User: The target is the Actinomycetes Type II/IV secretion system ATPase TadZ/CpaE, associated with Flp pilus assembly.

Target sequence: MAGSRGKRSGTVVTVFAAKGGCGKTTFATNLAIALHANGARRTCLVDLDLNFGDLAATLTLQPHRALADSLPLSQRAVWSHTSIATYRPGLDCVLAPVRPGAAERIPATQVRALLTLLPTLYEYVVIDTPAQLSTHVLAAFDYSHHHVLLTTPERPALKNLRNTLDMLDLLAFGQTSRSIVVNRANGHAGITAEDIDGVVRNPIAAYLPSTWELSASVNRGVPLAESAPGHPFSLAVRRFADTRIRGGEVVAVNQETGREPPPG

Starting nanobody sequence: EVQLVESGGGLVQAGGSLRLSCAASGSISNILLVGWYRQAPGKQRVVVASIDDDGDLTYSNSVKGRFTISRDNAKNTVYLQMNSLKPEDTAVYYCWLLLQDPQLYWGQGTQVTVSS

In silico complex, binder last:
Amino acid sequence: MAGSRGKRSGTVVTVFAAKGGCGKTTFATNLAIALHANGARRTCLVDLDLNFGDLAATLTLQPHRALADSLPLSQRAVWSHTSIATYRPGLDCVLAPVRPGAAERIPATQVRALLTLLPTLYEYVVIDTPAQLSTHVLAAFDYSHHHVLLTTPERPALKNLRNTLDMLDLLAFGQTSRSIVVNRANGHAGITAEDIDGVVRNPIAAYLPSTWELSASVNRGVPLAESAPGHPFSLAVRRFADTRIRGGEVVAVNQETGREPPPG
Amino acid sequence: EVQLVESGGGLVQAGGSLRLSCAASGSISNILLVGWYRQAPGKQRVVVASIDDDGDLTYSNSVKGRFTISRDNAKNTVYLQMNSLKPEDTAVYYCWLLLQDPQLYWGQGTQVTVSS
């Protein structure tokens, strides 16, 4: 399955975190804004939390198109309760079904078919996943060019990330880069960069600050990367997008940790 | 906490068969995948077979057609039937189990040695 996409097809990015409440949807939304680049790159943000996703409410979207209208006939019935909405020109969002139980009727093979189609229509596809694994989430990992793994600097969250890394190593998803993002990096006394490195044993691609402006942006439905592009959170997300997603794996910015990127 | 115990390994001549068993105990819920991997001395581990929660099976190319993974949910046991064994199959075999809240478990392993 991996490697069937042409060089000109879009880039698929899966954002995952094993624990709820770590800011995954907020990060995925702001990453999609950064990749969209004010209309320069067609981008799709996919809410793969098909039972409990709230992307429409988070962005104050009014879905008015059926996703099925854009699909081959064989896929239309499966996706009949799924909407696609435009947030900004060139930035579309595939939304979780609003009808209870609709997600249980979507087989993993249909998720795979959708993820084959979307990169032919968009330059970037950003997938926001639920914290619970499923065959849907495994399909997203399998079809992604990039796995973005979010954590916070708390011992339980770091253990959950280690388990996720062990799973990804075991299942050997090929042709996929991996980037680890530590959210809410400020203010956690007693957890050092060395502590994080000892558990994670993989390079950290980005550290994101915790800030009250981020909560305010969520309540207003306007992501911080759009409303305040100069904010440290917005700059960190844009730097991550530019260095890790657009340019592939490059030398990571050496921030608060003092770590040098490893040589080539 | 989940515990996995493998059994059924041993010494066998090339062309022979073995059946590995993996008994799971403890607080087991929301299983996404179960499977087997093997590790030969000095080599990296390789997943040889798995079953997902939809019942879909996956095999590595090196064992496809010779190995069969199966599962008995009533006994919380996973099996690996290994036929037409080759010296290259010599390894320690580990069963593993992945939960949906991504907890990964594996057992102590069982040695399989295939003589020429």
């Amino acid at each position: 399955m991996a490697g069937s996409r042409g060089k000109r097809s879009g880039t698929v990015v899966t954002v995952f975190a094993a624990k709820g409440g770590c800011g995954k949807t907020t990060f995925a939304t702001n990453l999609a804004i950064a990749l969209h680049a004010n209309g320069a790159r067609r981008t799709c943000l996919v809410d793969l939390d098909l039972n409990f996703g709230d992307l429409a409410a988070t962005l104050t979207l009014q879905p008015h198109r059926a996703l099925a209208d854009s699909l081959p006939l064989s896929q239309r019935a499966v996706w009949s309760h799924t909407s696609i909405a435009t947030y900004r020109p060139g930035l579309d969002c595939v939304l979780a079904p609003v009808r209870p139980g609709a997600a249980e009727r979507i087989p993993a093979t249909q998720v795979r078919a959708l993820l084959t189609l979307l990169p032919t229509l968009y330059e970037y596809v950003v997938i926001d996943t639920p914290a619970q694994l499923s065959t849907h989430v495994l399909a997203a990992f399998d079809y992604s060019h990039h796995h973005v793994l979010l954590t916070t600097p708390e011992r339980p969250a770091l253990k959950n990330l280690r388990n996720t890394l062990d799973m990804l190593d075991l299942l050997a998803f090929g042709q996929t880069s991996r980037s680890i993002v530590v959210n809410r990096a400020n203010g956690h006394a007693g957890i050092t960069a060395e502590d994080i490195d000892g558990v994670v044993r993989n390079p950290i691609a980005a550290y994101l600050p915790s800030t009250w402006e981020l909560s305010a942006s969520v309540n207003r439905g306007v992501p911080l990367a759009e409303s305040a592009p100069g904010h440290p959170f917005s700059l960190a997300v844009r730097r991550f997008a530019d260095t890790r997603i657009r340019g592939g794996e490059v030398v990571a910015v050496n921030q608060e940790t003092g770590r040098e990127p490893p040589p080539g | 906490e989940v515990q996995l115990v493998e059994s059924g390994g041993g010494l066998v001549q090339a062309g022979g068969s073995l059946r590995l068993s993996c008994a799971a105990s403890g607080s087991i819920s929301n299983i996404l995948l179960v499977g087997w991997y093997r590790q030969a001395p000095g080599k990296q581990r390789v997943v040889v077979a798995s079953i997902d929660d939809d019942g879909d099976l996956t095999y590595s190319n090196s064992v496809k057609g010779r190995f069969t993974i199966s599962r008995d949910n009533a006994k919380n046991t996973v099996y690996l039937q290994m036929n037409s064994l080759k010296p290259e199959d010599t390894a320690v075999y580990y069963c593993w189990l992945l939960l949906q809240d991504p907890q990964l478990y594996w057992g102590q392993g069982t040695q399989v040695t295939v003589s020429s």

Model: All structures and binding effects here come from computation rather than measurement.

User: Numbering each chain sequentially, what happens on changing the binder's leucine 32 to methionine, in CDR1?

Model: This edit is predicted to impair binding severely. Leu32 rests against the target's Leu133, Ser134 and Leu138, whereas the methionine variant cannot be placed reliably. A branched side chain may fit this patch better than a long, flexible one. The starting sequence remains the working design.

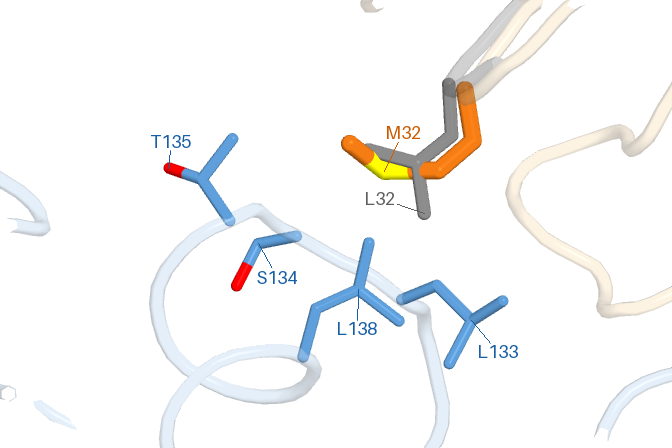
Leucine 32 to methionine, with the old side chain gray, the new one orange, and target Leu133, Ser134, Thr135 and Leu138 blue. These views use one predicted model apiece and draw its polar contacts as dashes; the text follows the consensus of the predictions, so the two can differ.

User: What about its neighbor, leucine 33 to asparagine?

Model: That is expected to reduce affinity sharply, so leucine stays. Leu33 touches the target's Leu138 and Leu171, and no dependable binding arrangement emerges with asparagine. A polar amide is probably a poor partner for those greasy side chains.

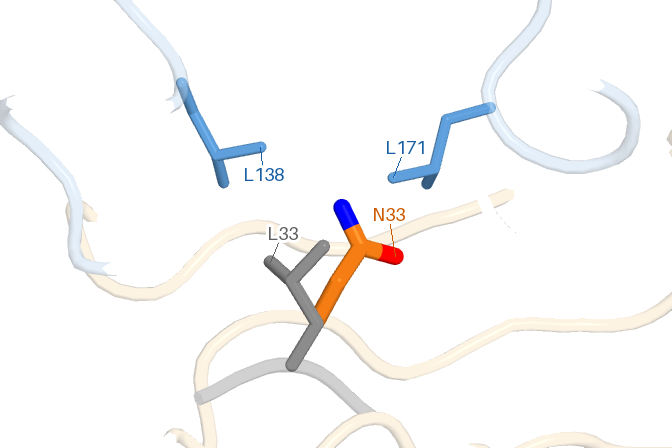
Leucine 33 to asparagine, beside target Leu138 and Leu171.

User: And proline 102 to valine, in CDR3?

Model: It is predicted to improve binding and enters the working design. Pro102 contacts the target's Ala18 and Leu133. Valine keeps both, adds Phe16, Asn163, Thr164 and Met167, and hydrogen-bonds to Asn163 through its backbone. Opening the proline ring frees a backbone NH and may let the loop settle into this partly hydrophobic pocket. Binder Asp54 also gains a hydrogen bond to target Thr135.

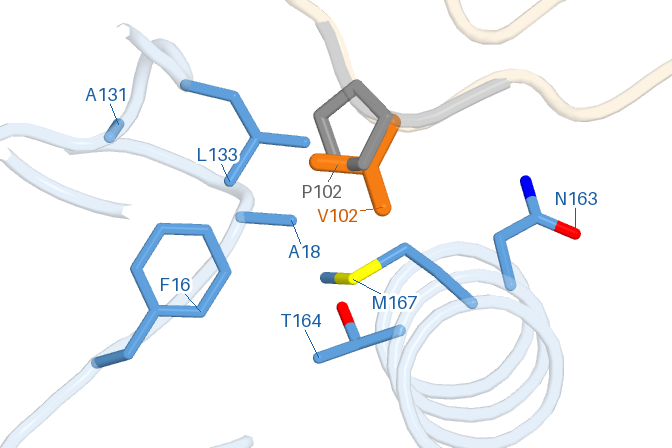
Proline 102 to valine, among target Phe16, Ala18, Leu133, Asn163, Thr164 and Met167.

User: How does isoleucine 28 to threonine, in CDR1, fare?

Model: The edit is computed to be neutral and is not kept. Neither side chain has a lasting contact with the target, which may explain the tolerance, although binder Val102 loses its hydrogen bond to target Asn163.

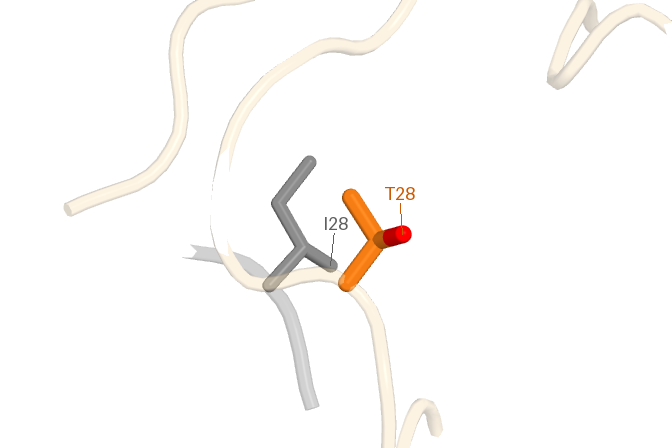
Isoleucine 28 to threonine, with no target residue near enough to draw.

User: What comes of pairing leucine 32 to valine with aspartate 53 to serine, in CDR2?

Model: Together they are predicted to boost binding, and both join the working design. Val32 still meets the target's Leu133, Ser134 and Leu138, but gives up Thr135, which Leu32 also reaches by this stage. Residue 53 only grazes Thr135 before and after, while binder Asp54 now nestles against it. Binder Val102 loses its hydrogen bond to target Asn163, and binder Leu104 leaves target Asp166. A smaller branched residue or one less charge may ease the fit, but the trial cannot separate the two.

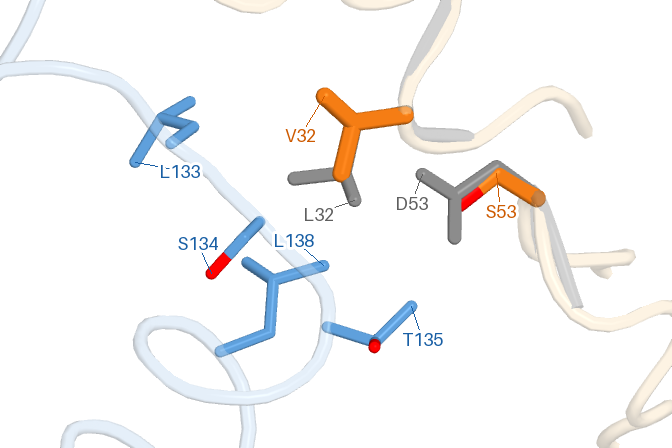
Leucine 32 to valine and aspartate 53 to serine, near target Leu133, Ser134, Thr135 and Leu138, with the old binder overlaid on the new pose.

User: What about aspartate 52 to glutamate in CDR2, with leucine 104 to arginine in CDR3?

Model: This pair is computed to be highly unfavorable and is dropped. Glu52 keeps aspartate's contact with target Thr135 and adds Leu138. Arg104 trades leucine's contact with target Leu170 for Met167 and a salt bridge to Asp166. The binder shifts, and although its Tyr37 gains a hydrogen bond to the Leu170 backbone, its Arg45 and Val47 leave Leu170 and its Asp54 loses the Thr135 hydrogen bond. The longer side chains may disrupt more than they add.

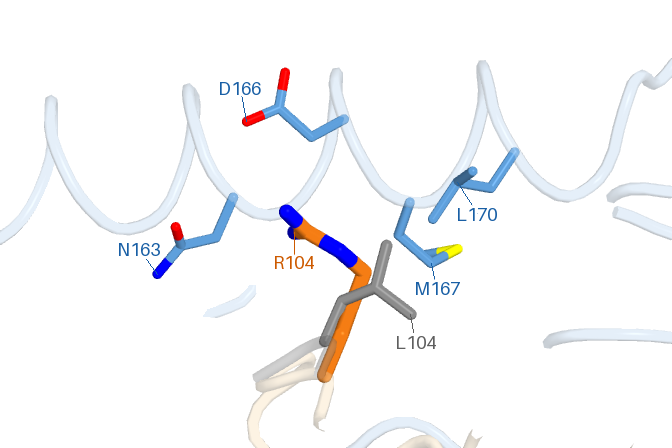
Leucine 104 to arginine, beside target Asn163, Asp166, Met167 and Leu170.

User: And valine 32 to isoleucine, with valine 102 to isoleucine?

Model: These edits are predicted to be harmless but no help, so both valines stay. Residue 32 keeps the same partners. Residue 102 holds the target's Phe16, Asn163 and Met167 while exchanging Leu133 and Thr164 for Ala18, and binder Gln100 picks up target Gln132. Both sites appear to accept a slightly larger branched side chain.

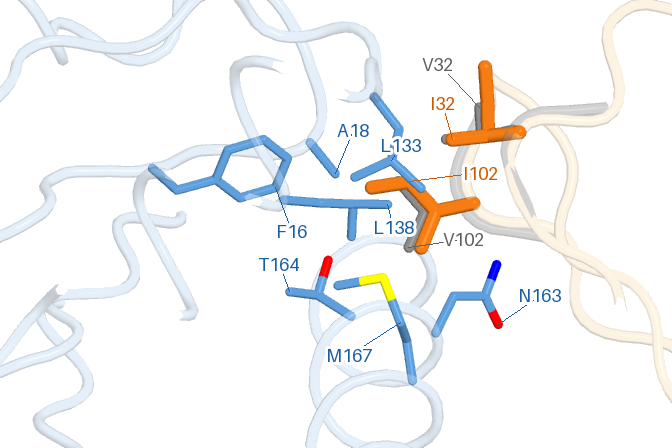
Valine 32 to isoleucine and valine 102 to isoleucine, among target Phe16, Ala18, Leu133, Leu138, Asn163 and Met167.

User: What follows from leucine 33 to tyrosine, plus tyrosine 59 to phenylalanine in CDR2?

Model: The combination is predicted to diminish binding greatly and is set aside. Tyr33 touches target Leu138 and Leu171 just as leucine does, residue 59 has no stable partner either way, and binder Leu104 regains target Asp166. The contacts do not explain the loss, though the bulky ring at 33 may fit poorly.

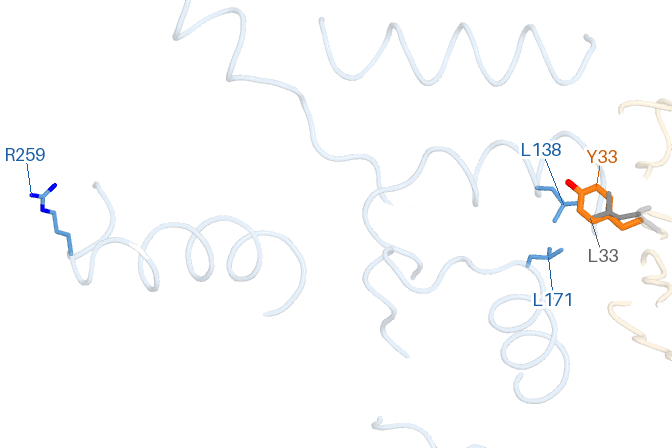
Leucine 33 to tyrosine, near target Leu138, Leu171 and Arg259.

User: How about serine 53 to methionine and threonine 58 to isoleucine, both in CDR2?

Model: They are expected to reduce affinity, and neither is kept. Met53 loses serine's glancing touch on target Thr135, and residue 58 makes no consistent contact in either form. That small difference leaves the cause unclear.

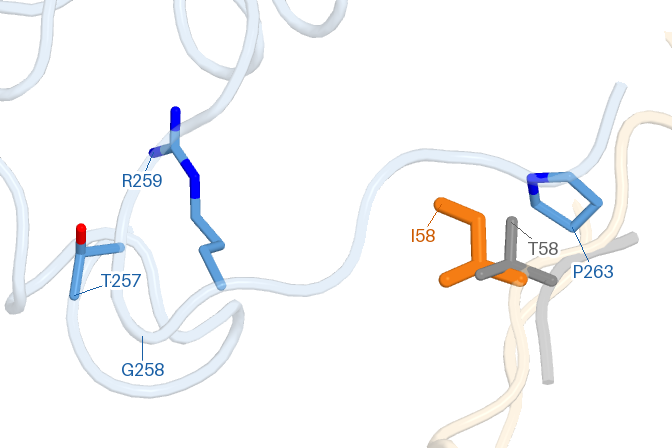
Threonine 58 to isoleucine, near target Thr257, Gly258, Arg259 and Pro263.

User: And threonine 58 to lysine alone?

Model: Predicted binding is essentially unchanged, so threonine stays. Where Thr58 has no steady partner, lysine forms a salt bridge with target Asp142, but binder Arg45 loses target Leu170. That loss, or the cost of stripping water from the charges, may cancel the gain.

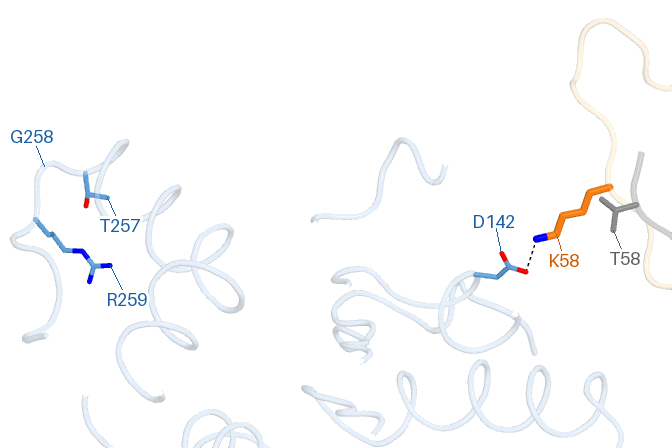
Threonine 58 to lysine, with target Asp142, Thr257, Gly258 and Arg259.

User: What does leucine 99 to glutamine do in CDR3?

Model: It is expected to leave affinity about the same and is not adopted. Either residue merely brushes target Leu133, so polarity here seems to matter little. Binder Leu104 regains target Asp166 without evident benefit.

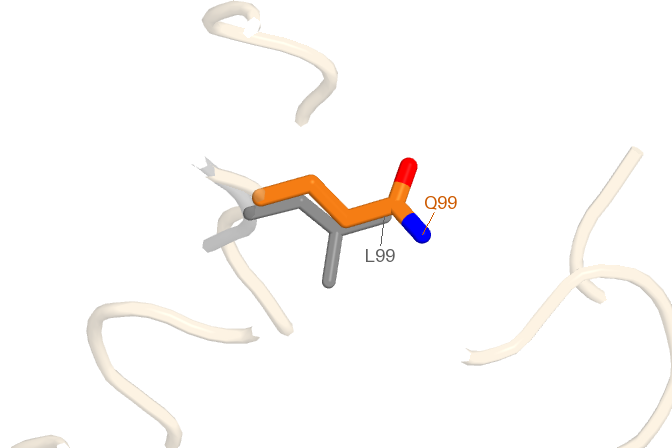
Leucine 99 to glutamine, with no target residue within drawing range.

User: What about isoleucine 31 to leucine in CDR1, with leucine 98 to glycine in CDR3?

Model: This pair is expected to enhance affinity, and the working design takes both. Residue 31 has no regular target contact before or after, and glycine gives up Leu98's contacts with target Leu133 and Met167. Binder Leu33 now reaches Met167, binder Val102 swaps target Leu133 and Thr164 for Asn160, and binder Asn61 forms a backbone-to-backbone hydrogen bond with target Glu256. Removing a side chain may give its neighbors room to settle, but neither edit is tested alone.

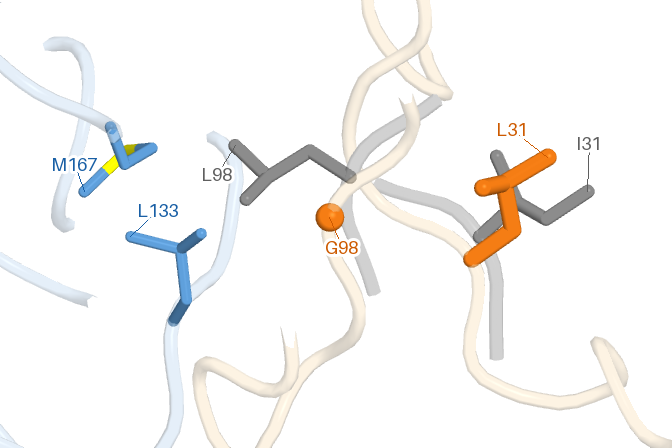
Leucine 98 to glycine and isoleucine 31 to leucine, with target Leu133 and Met167.

User: How does leucine 33 to threonine turn out?

Model: It is predicted to be very harmful and is discarded. Leucine's contacts with target Leu138, Met167 and Leu171 give way to a hydrogen bond to the Leu133 backbone. The binder moves, separating its Val32 from target Ser134 and breaking its Asp54 hydrogen bond to target Thr135. Threonine is probably too short and polar for the hydrophobic patch.

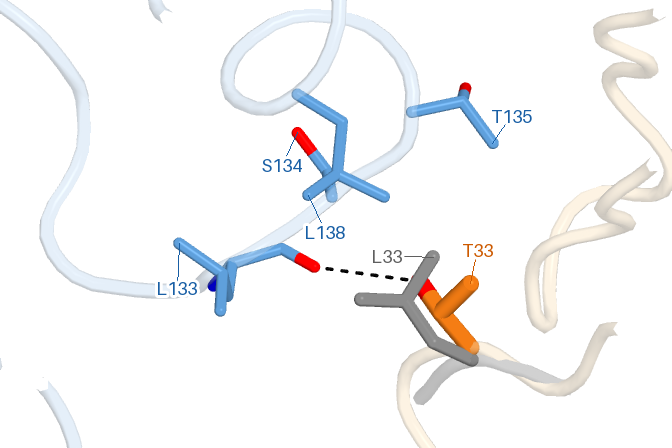
Leucine 33 to threonine, near target Leu133, Ser134, Thr135 and Leu138, with the old binder overlaid on the new pose.

User: And leucine 33 to aspartate, with leucine 104 to phenylalanine?

Model: The result is computed to be strongly unfavorable, so both leucines remain. Leu33 lies against target Leu138, Met167 and Leu171, and Leu104 against Asn163, Asp166 and Leu170, but the variant has no trustworthy placement. A charge in the hydrophobic patch is a plausible cause, though phenylalanine may contribute.

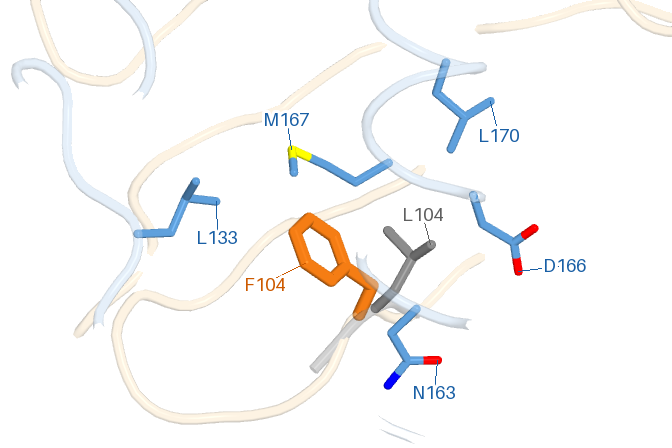
Leucine 104 to phenylalanine, overlaid on the earlier design's pose, near target Asn163, Asp166, Met167 and Leu170.

User: What of leucine 33 to methionine, with valine 34 to isoleucine beside it?

Model: These are predicted to impair binding substantially and are left out. Of leucine's target partners, Met33 retains only Leu171, while residue 34 has no lasting contact either way. The binder repositions, gaining a salt bridge from its Arg45 to target Asp166 but losing its Asp52 contact and Asp54 hydrogen bond with target Thr135. Hydrophobicity alone may not suffice at 33, although Ile34 could share the blame.

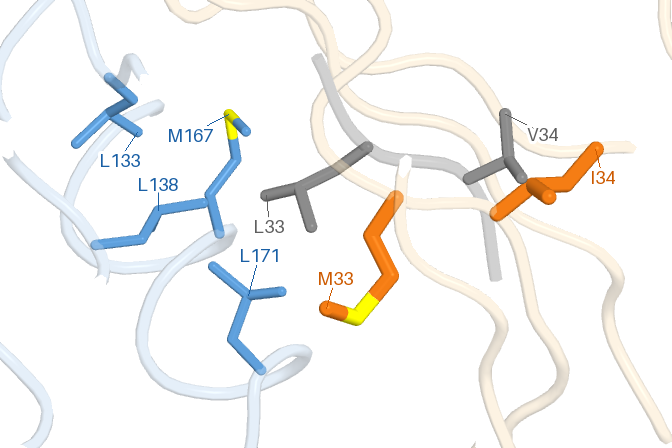
Leucine 33 to methionine and valine 34 to isoleucine, with target Leu133, Leu138, Met167 and Leu171.

User: And leucine 33 to glutamine?

Model: This edit is predicted to diminish binding, so the working design stands. Gln33 keeps target Leu171 but loses Leu138 and Met167. As the binder shifts, its Val32 moves from target Leu133 and Ser134 onto Met167 and Leu171, and its Asp52 leaves target Thr135. Valine may partly cover the surface that the polar glutamine vacates.

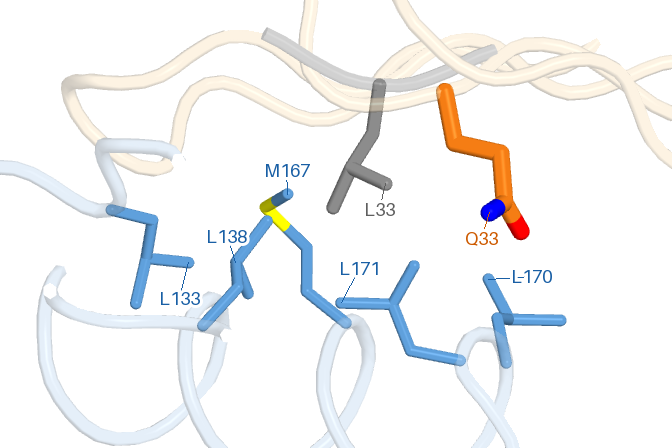
Leucine 33 to glutamine, among target Leu133, Leu138, Met167, Leu170 and Leu171.

User: Which design comes out best overall?

Model: It is the one combining isoleucine 31 to leucine, leucine 32 to valine, aspartate 53 to serine, leucine 98 to glycine and proline 102 to valine. Together these are predicted to improve binding greatly over the start.

Final sequence: EVQLVESGGGLVQAGGSLRLSCAASGSISNLVLVGWYRQAPGKQRVVVASIDSDGDLTYSNSVKGRFTISRDNAKNTVYLQMNSLKPEDTAVYYCWLGLQDVQLYWGQGTQVTVSS

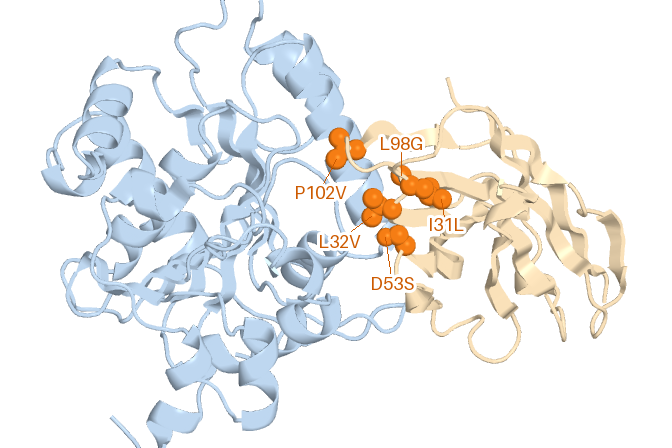
The final complex, with the target pale blue, the binder pale orange and side chains that differ from the start as orange spheres.

User: What does this target want from a binder?

Model: The predictions favor branched hydrophobic side chains at three binder positions. Position 33, facing target Leu138, Met167 and Leu171, prefers leucine: every variant with a polar, charged, aromatic or methionine replacement fares worse. Valine suits position 32, against target Leu133 and Ser134, and position 102, against Phe16, Ala18, Asn160 and Asn163. Isoleucine is tolerated at the two together, while methionine at 32 and proline at 102 are disfavored.

Around these, the favored design surrounds target Leu170 with binder Tyr37, Arg45, Val47, Trp96, Leu104 and Trp106. Polar contacts complete the interface: binder Asp52 and Asp54 meet target Thr135, binder Arg45 pairs with target Asp169, and the backbones of binder Gln100 and Asn61 hydrogen-bond to target Leu133 and Glu256, respectively.

The predictions argue against trading this packing for a new salt bridge or hydrogen bond, and against edits that pull the binder's CDR2 away from target Thr135.